Side-chain swaps in a minibinder against a Vibrio AraC-type protein

The target is an AraC-type arabinose-binding/dimerisation domain-containing protein from Vibrio.

Target sequence: MLNDMHYAIQFEDKQFEYLSLTSRKPTLKHQLIYVVEGLVSVRLGKIEYAIAAGDTFWLPANCLSALSYFPNSRCKVVEASQRLSKPFPHQAGYVKPNSLVLSLLDKLSEVSSLSEHQQVLLTALQYELLEMHPNLQTTALSHKLSQWDSAGKDLSAEYQMVMRIKEAEKLRLSGKKDTDIAKALFAGNEQGYKMARLAVLGETLHR

Starting minibinder sequence: SAKERSLREGRQEFAAGVLQLAIELLDGIIEAQRTSKSRAESKRRQAEIDAEPRRRFDRIEAAYLKEKRRRE

Folding the sequences together gives this model.
């Protein structure tokens, strides 16, 4: 019935109102990530790689990683299945897309999902992905994210607060209570923690 | 739809306002801790700093909820 559901390659245009975090785990599919607006970060080992607006990043399958989609971000993601026996790059990193790749990504946002038209565009994109050369060279923003410190001033006030909430989520998932989190990251002020959490994650806190 | 975009824009405006309050509150508390001569002085200053953002949050939240209900 769905023999053509061998969609080894898929496209999604994603919008995030609030911070969205994935757990640290090996990726299941290859991903090309193009950030249209805002910021997405990828943690690989000890380095937090910033994918800012206009950046493109390749994240191969089976790569132990954690992604952070910052509030008010938009990204276009192309996923390629591991079942697709093609020699995609094994190295993660920044990609400098040619004009064809950029045009294909723009067009993919306009066509119907699962349409024949989308599949033709994705097939063309697949060939382009085989020719890319990812580079893990860090950017200035990646350096700032990687060396983030609760007392630091190198990030904007908004990004600094997003990084605080990101760290607070690690503590919460490890079992820390709101009072402990506020002590560690919000100078002991629970109101500040709860306000920041509401603004960044969009959740109501009940304790 | 236009309604969904309008509600999303309302949520974004509320979130931006609350985020700014949280930033201001945290900066104030840290500064009070750094410049205070004693723990007691620090606690008094923190309580003073905390009161205005709490009132501002209540006003922002009330306005947001009122507008959201008008759209139902």
């Amino acid at each position: 019935m769905l023999n053509d559901m061998h969609y080894a390659i898929q496209f999604e245009d994603k919008q995030f109102e609030y911070l969205s975090l994935t757990s640290r785990k090996p990726t299941l599919k290859h991903q090309l990530i193009y950030v249209v607006e805002g910021l997405v970060s990828v943690r690989l080992g000890k380095i937090e790689y910033a994918i800012a607006a206009g950046d493109t990043f390749w994240l191969p399958a089976n790569c132990l990683s954690a992604l952070s989609y910052f509030p008010n971000s938009r990204c276009k993601v192309v996923e390629a299945s591991q079942r697709l026996s093609k020699p995609f790059p094994h190295q993660a990193g920044y990609v400098k897309p040619n004009s064809l790749v950029l045009s294909l990504l723009d067009k993919l946002s306009e066509v119907s999902s699962l349409s024949e038209h989308q599949q033709v565009l994705l097939t063309a994109l697949q060939y382009e992905l085989l020719e890319m050369h990812p580079n893990l060279q860090t950017t200035a923003l990646s350096h700032k994210l990687s060396q983030w410190d609760s007392a630091g001033k190198d990030l904007s006030a908004e990004y600094q607060m997003v990084m605080r909430i990101k760290e607070a989520e690690k503590l919460r998932l490890s079992g820390k209570k709101d009072t402990d989190i506020a002590k560690a990251l919000f100078a002991g002020n629970e109101q500040g923690y709860k306000m920041a959490r509401l603004a960044v994650l969009g959740e109501t806190l009940h304790r | 739809s236009a309604k969904e975009r309008s509600l999303r824009e309302g949520r974004q405006e509320f979130a931006a306002g609350v985020l700014q309050l949280a930033i201001e509150l945290l900066d104030g508390i840290i500064e009070a801790q750094r410049t205070s001569k004693s723990r007691a002085e620090s606690k008094r200053r923190q309580a003073e700093i905390d009161a205005e953002p709490r009132r501002r949050f209540d006003r922002i939240e009330a306005a947001y909820l009122k507008e959201k209900r008008r759209r139902e």

All structures and binding changes reported here come from a computational model that assesses predicted interfaces, and none is measured.

The first mutant carries Phe57Trp in the binder's second helix, where Phe57 rests against target Met195 and Leu198. Per the model, the swap probably impairs recognition severely relative to the template (the best design so far, here the starting one). No reliable bound arrangement emerges. The larger indole may not fit the space that the phenyl ring occupies.

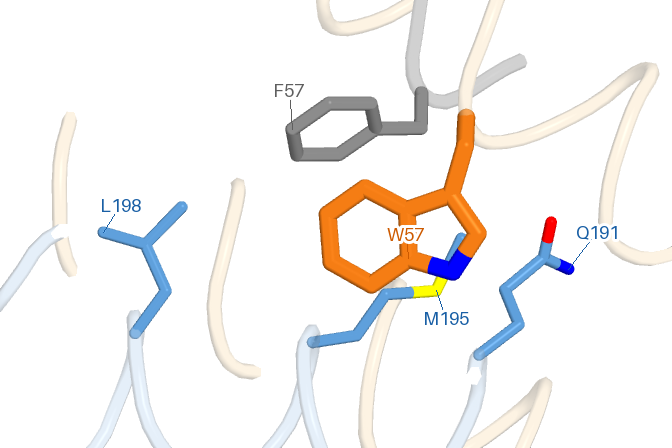
Phe57Trp overlaid on the template's pose near target Gln191, Met195 and Leu198, with the old side chain gray, the new one orange and target residues blue. These views use one predicted model apiece and draw its polar contacts as dashes; the text goes by what most predictions agree on, which may be fewer bonds.

Phe57Asn replaces the same ring with a small polar amide. Versus the template, this mutant is predicted to bind far worse, and its placement on the target is uncertain. Asparagine is probably too short and too polar to cover target Met195 and Leu198.

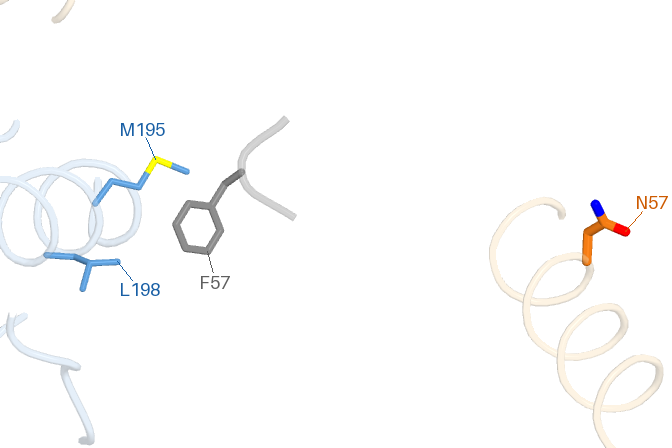
Phe57Asn overlaid on the template's pose, with target Met195 and Leu198.

The next mutant pairs Arg8Lys with Phe57Leu. Binder Arg8, in the first helix, lies against target Glu17, while Phe57 covers target Met195 and Leu198. The pair tends to worsen modelled binding sharply and yields no dependable pose. Neither swap is isolated, but the result fits the idea that position 57 needs the shape of phenylalanine as well as its hydrophobicity.

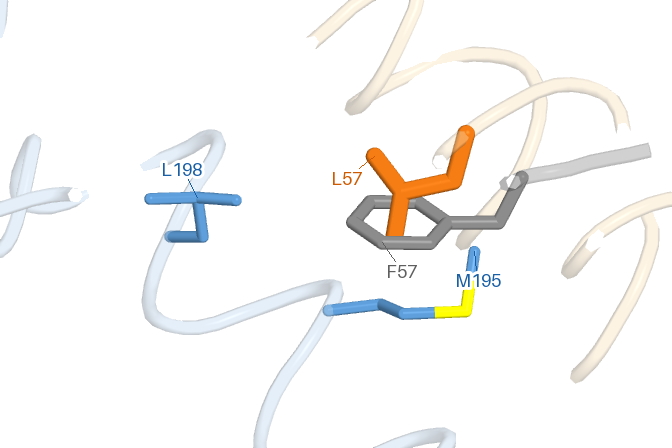
Phe57Leu beside target Met195 and Leu198.

Ala22Gly removes a first-helix methyl group that sits against target Met195 and Ala196. Under this swap, interaction with the target is expected to be strongly disfavoured, and the model cannot place the binder with confidence. Glycine probably leaves a gap at a close-fitting spot and may also loosen the helix.

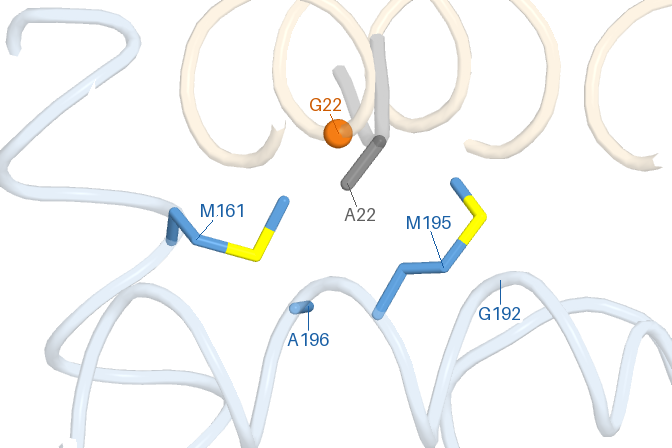
Ala22Gly with target Met161, Gly192, Met195 and Ala196.

Leu26Val and Ile30Ala together shorten two first-helix side chains. Leu26 contacts target Arg164 and Phe186, whereas Ile30 only grazes target Ala187. In the model, this mutant looks like a much worse binder than the template. Val26 meets target Met161 instead of its former partners, Ala30 still grazes Ala187, and binder Ile29 gains a contact with that alanine. Lost reach at position 26 is a plausible cause, although the swaps are not separated.

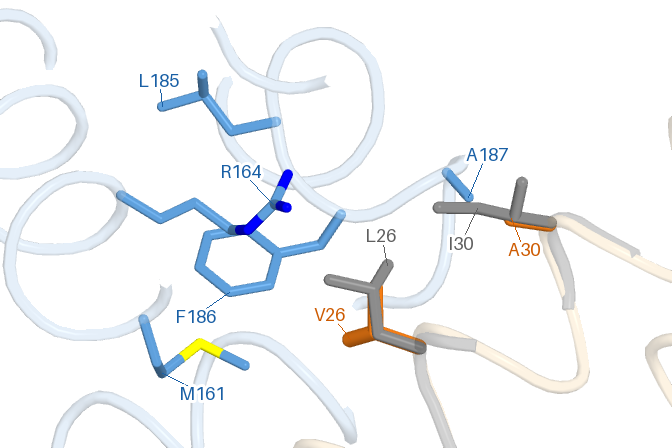
Leu26Val and Ile30Ala with target Met161, Arg164, Leu185, Phe186 and Ala187.

Arg11Pro and Phe14Asn alter the early part of the first helix, where Arg11 forms a salt bridge with target Glu17 and Phe14 leans on target Leu198. Under these swaps, predicted affinity moves steeply downward, and no trustworthy complex results. Proline removes the charge and may distort the helix, while asparagine gives up hydrophobic surface, so either could be responsible.

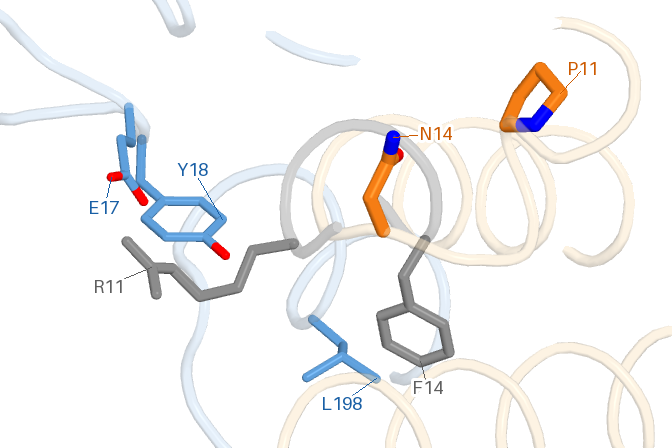
Arg11Pro and Phe14Asn overlaid on the template's pose, with target Glu17, Tyr18 and Leu198.

Gly17Ala and Ile30Trp also fall in the first helix. Gly17 has no persistent target contact, and Ile30 just brushes target Ala187. Per the model, the pair probably enhances recognition, and this mutant becomes the template. Trp30 lies against target Arg164, Ala17 still has no steady partner, and binder Ile23 loses its contact with target Met161. This comparison alone cannot distinguish a benefit of the tryptophan contact from helix stabilisation by alanine.

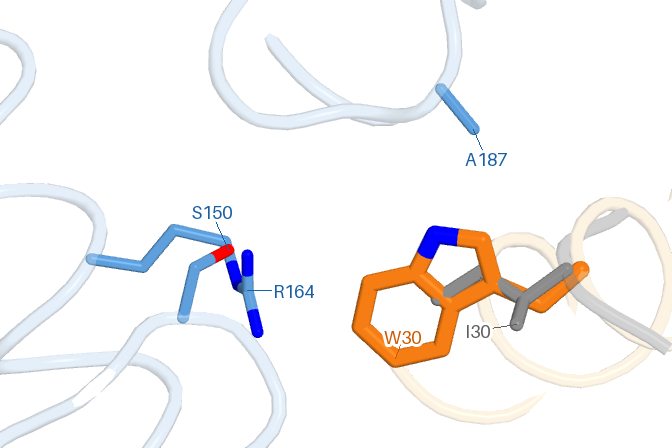
Ile30Trp with target Ser150, Arg164 and Ala187.

Arg54Gln changes a second-helix residue that both hydrogen-bonds to target Gln191 and lies along it. Versus the template, the mutant is computed to bind worse. Gln54 keeps the hydrogen bond but not the packing. Binder Asp50 also loses a hydrogen bond to Gln191, and binder Leu25 loses contact with target Asn189, suggesting that the long arginine supports neighbouring interactions.

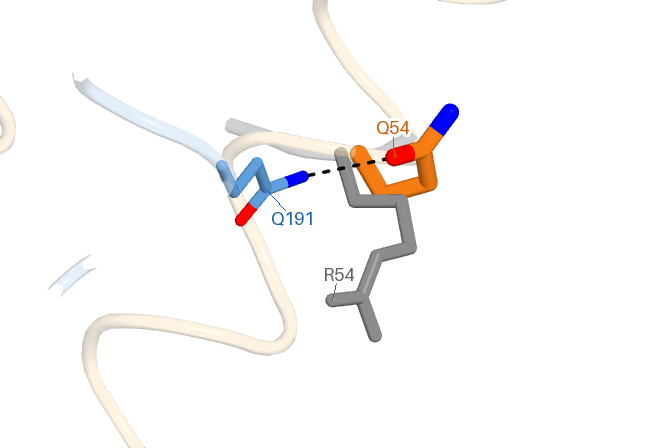
Arg54Gln beside target Gln191.

Leu19Ile moves the branch point of a first-helix side chain lodged among target Glu158, Met161 and Ala199. The swap tends to worsen predicted binding greatly. Ile19 keeps these partners, and binder Arg11, Gln12 and Ala15 gain packing against target Glu17, Asn72 and Ala199, respectively. However, binder Ala22 loses its contacts with target Met195 and Ala196. Branching nearer the backbone may shift the helix enough to spoil that close fit.

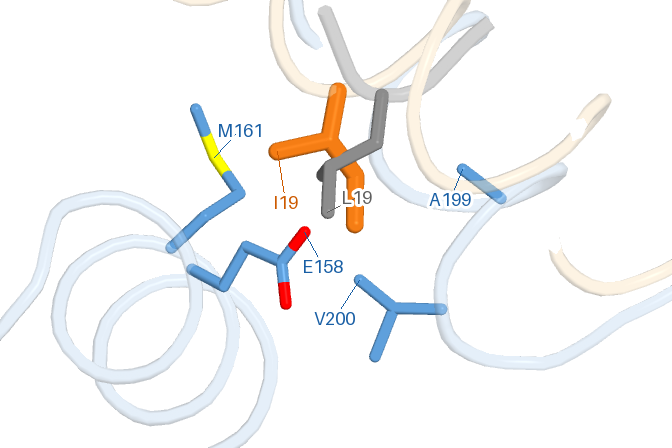
Leu19Ile with target Glu158, Met161, Ala199 and Val200.

Trp30Ile restores the starting residue in place of the tryptophan that contacts target Arg164. Under this swap, interaction with the target is predicted to be favoured, and the mutant becomes the template. Ile30 only skims target Ala187, while binder Leu25 gains a contact with target Gly192, changes that do not clearly explain the gain. The template now differs from the start only by Gly17Ala, so the earlier benefit traces to that swap, plausibly through a steadier helix.

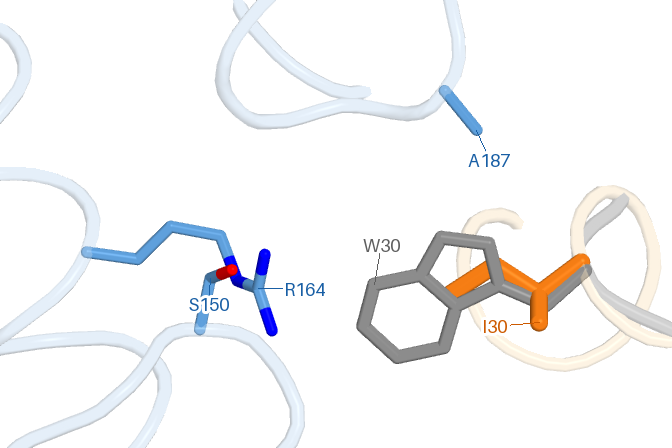
Trp30Ile with target Ser150, Arg164 and Ala187.

Ala40Glu adds a negative charge at a second-helix position with no lasting target contact. In the model, the mutant looks like neither a better nor a worse binder than the template, which is retained. Glu40 also finds no steady partner on the target and probably faces solvent.

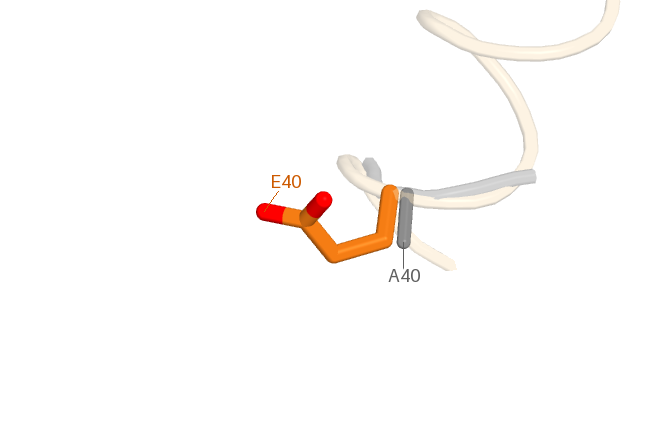
Ala40Glu, with no target residue near enough to be drawn.

Leu19Tyr puts an aromatic ring where leucine meets target Glu158, Met161 and Ala199. Under this swap, computed affinity falls a long way, and the model settles on no convincing pose. Tyrosine is probably too bulky. Together with the isoleucine result, this suggests a site sensitive to both size and shape.

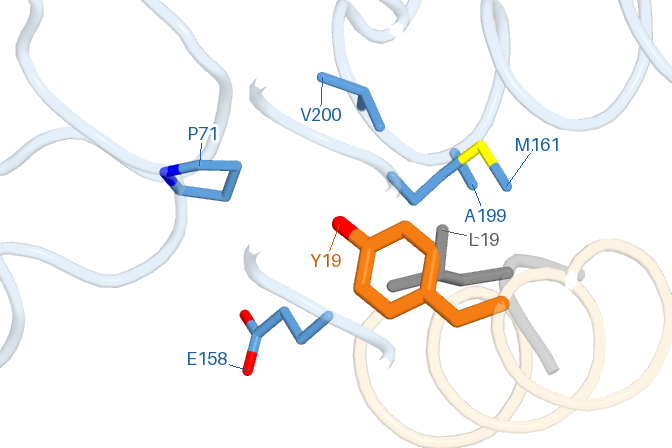
Leu19Tyr with target Pro71, Glu158, Met161, Ala199 and Val200.

Pro53Ala replaces a second-helix proline that makes only glancing contact with target Gln191 and Met195. Per the model, the swap probably enhances recognition, and it joins Gly17Ala in the template. Ala53 touches the same residues just as lightly, so its contacts do not explain the gain. Restoring a backbone hydrogen-bond donor may regularise the helix that carries binder Asp50, Arg54 and Phe57.

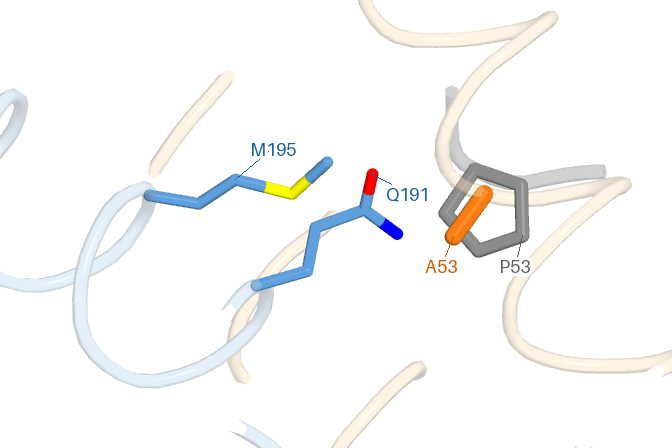
Pro53Ala beside target Gln191 and Met195.

Leu21Gly and Ala22Ser change adjacent first-helix residues that both contact target Met195, with Ala22 also meeting target Ala196. Versus the template, the mutant is expected to bind far worse, and its bound position is unresolved. Glycine removes hydrophobic surface and adds flexibility, while serine brings a hydroxyl into a tight nonpolar spot. Either or both may account for the loss.

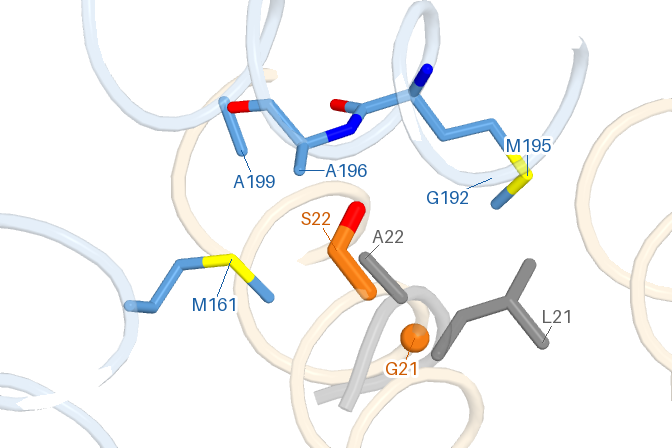
Leu21Gly and Ala22Ser with target Met161, Gly192, Met195, Ala196 and Ala199.

Ile60Leu exchanges isomers at a second-helix position that does not consistently touch the target. The swap tends to leave predicted binding about where it was and is not carried forward. Leu60 likewise has no steady target partner. Binder Gln12 loses its packing against target Asn72, apparently at little cost.

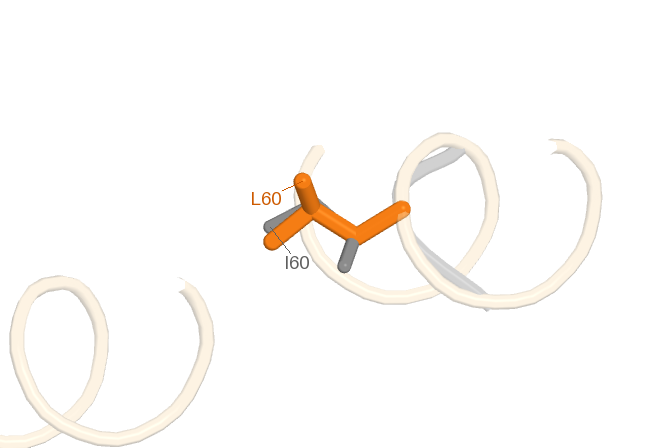
Ile60Leu, with no target residue within drawing range.

The best design in the series carries Gly17Ala and Pro53Ala. It has a confidently modelled interface and is predicted to bind far better than the starting design.

Final sequence: SAKERSLREGRQEFAAAVLQLAIELLDGIIEAQRTSKSRAESKRRQAEIDAEARRRFDRIEAAYLKEKRRRE

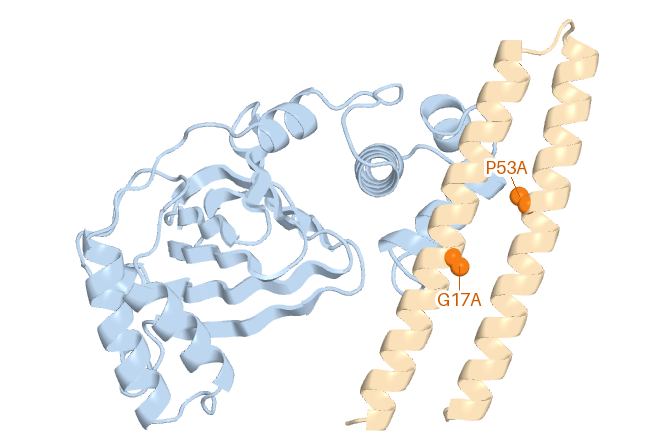
The whole final complex, with the target pale blue, the binder pale orange and the side chains from Gly17Ala and Pro53Ala as orange spheres.

Overall, the predictions favour a closely fitted hydrophobic face over target Met195, Ala196, Leu198 and Ala199, extending to Met161. On the binder, the single swaps support phenylalanine at 57, leucine at 19 and a small alanine at 22. Aromatic Phe14 and aliphatic Leu21 and Leu26 also appear worth keeping, although that evidence comes from paired swaps. Ala15, Val18, Ile23, Leu25 and Ile29 complete the binder's face but are not varied.

Among the polar contacts, the predictions favour a long arginine at binder position 54, working with binder Asp50 around target Gln191. The best design also retains binder Arg8 and Arg11 against target Glu17, though neither is tested alone. At binder positions 17 and 53, which make little or no target contact, helix-friendly alanine is preferred to glycine and proline, respectively, while positions 40 and 60 tolerate the swaps tried. The model argues against resizing or rebranching the central hydrophobic side chains, making them polar, placing glycine or proline within the helices, and enlarging Ile30 to tryptophan, even though that adds a contact.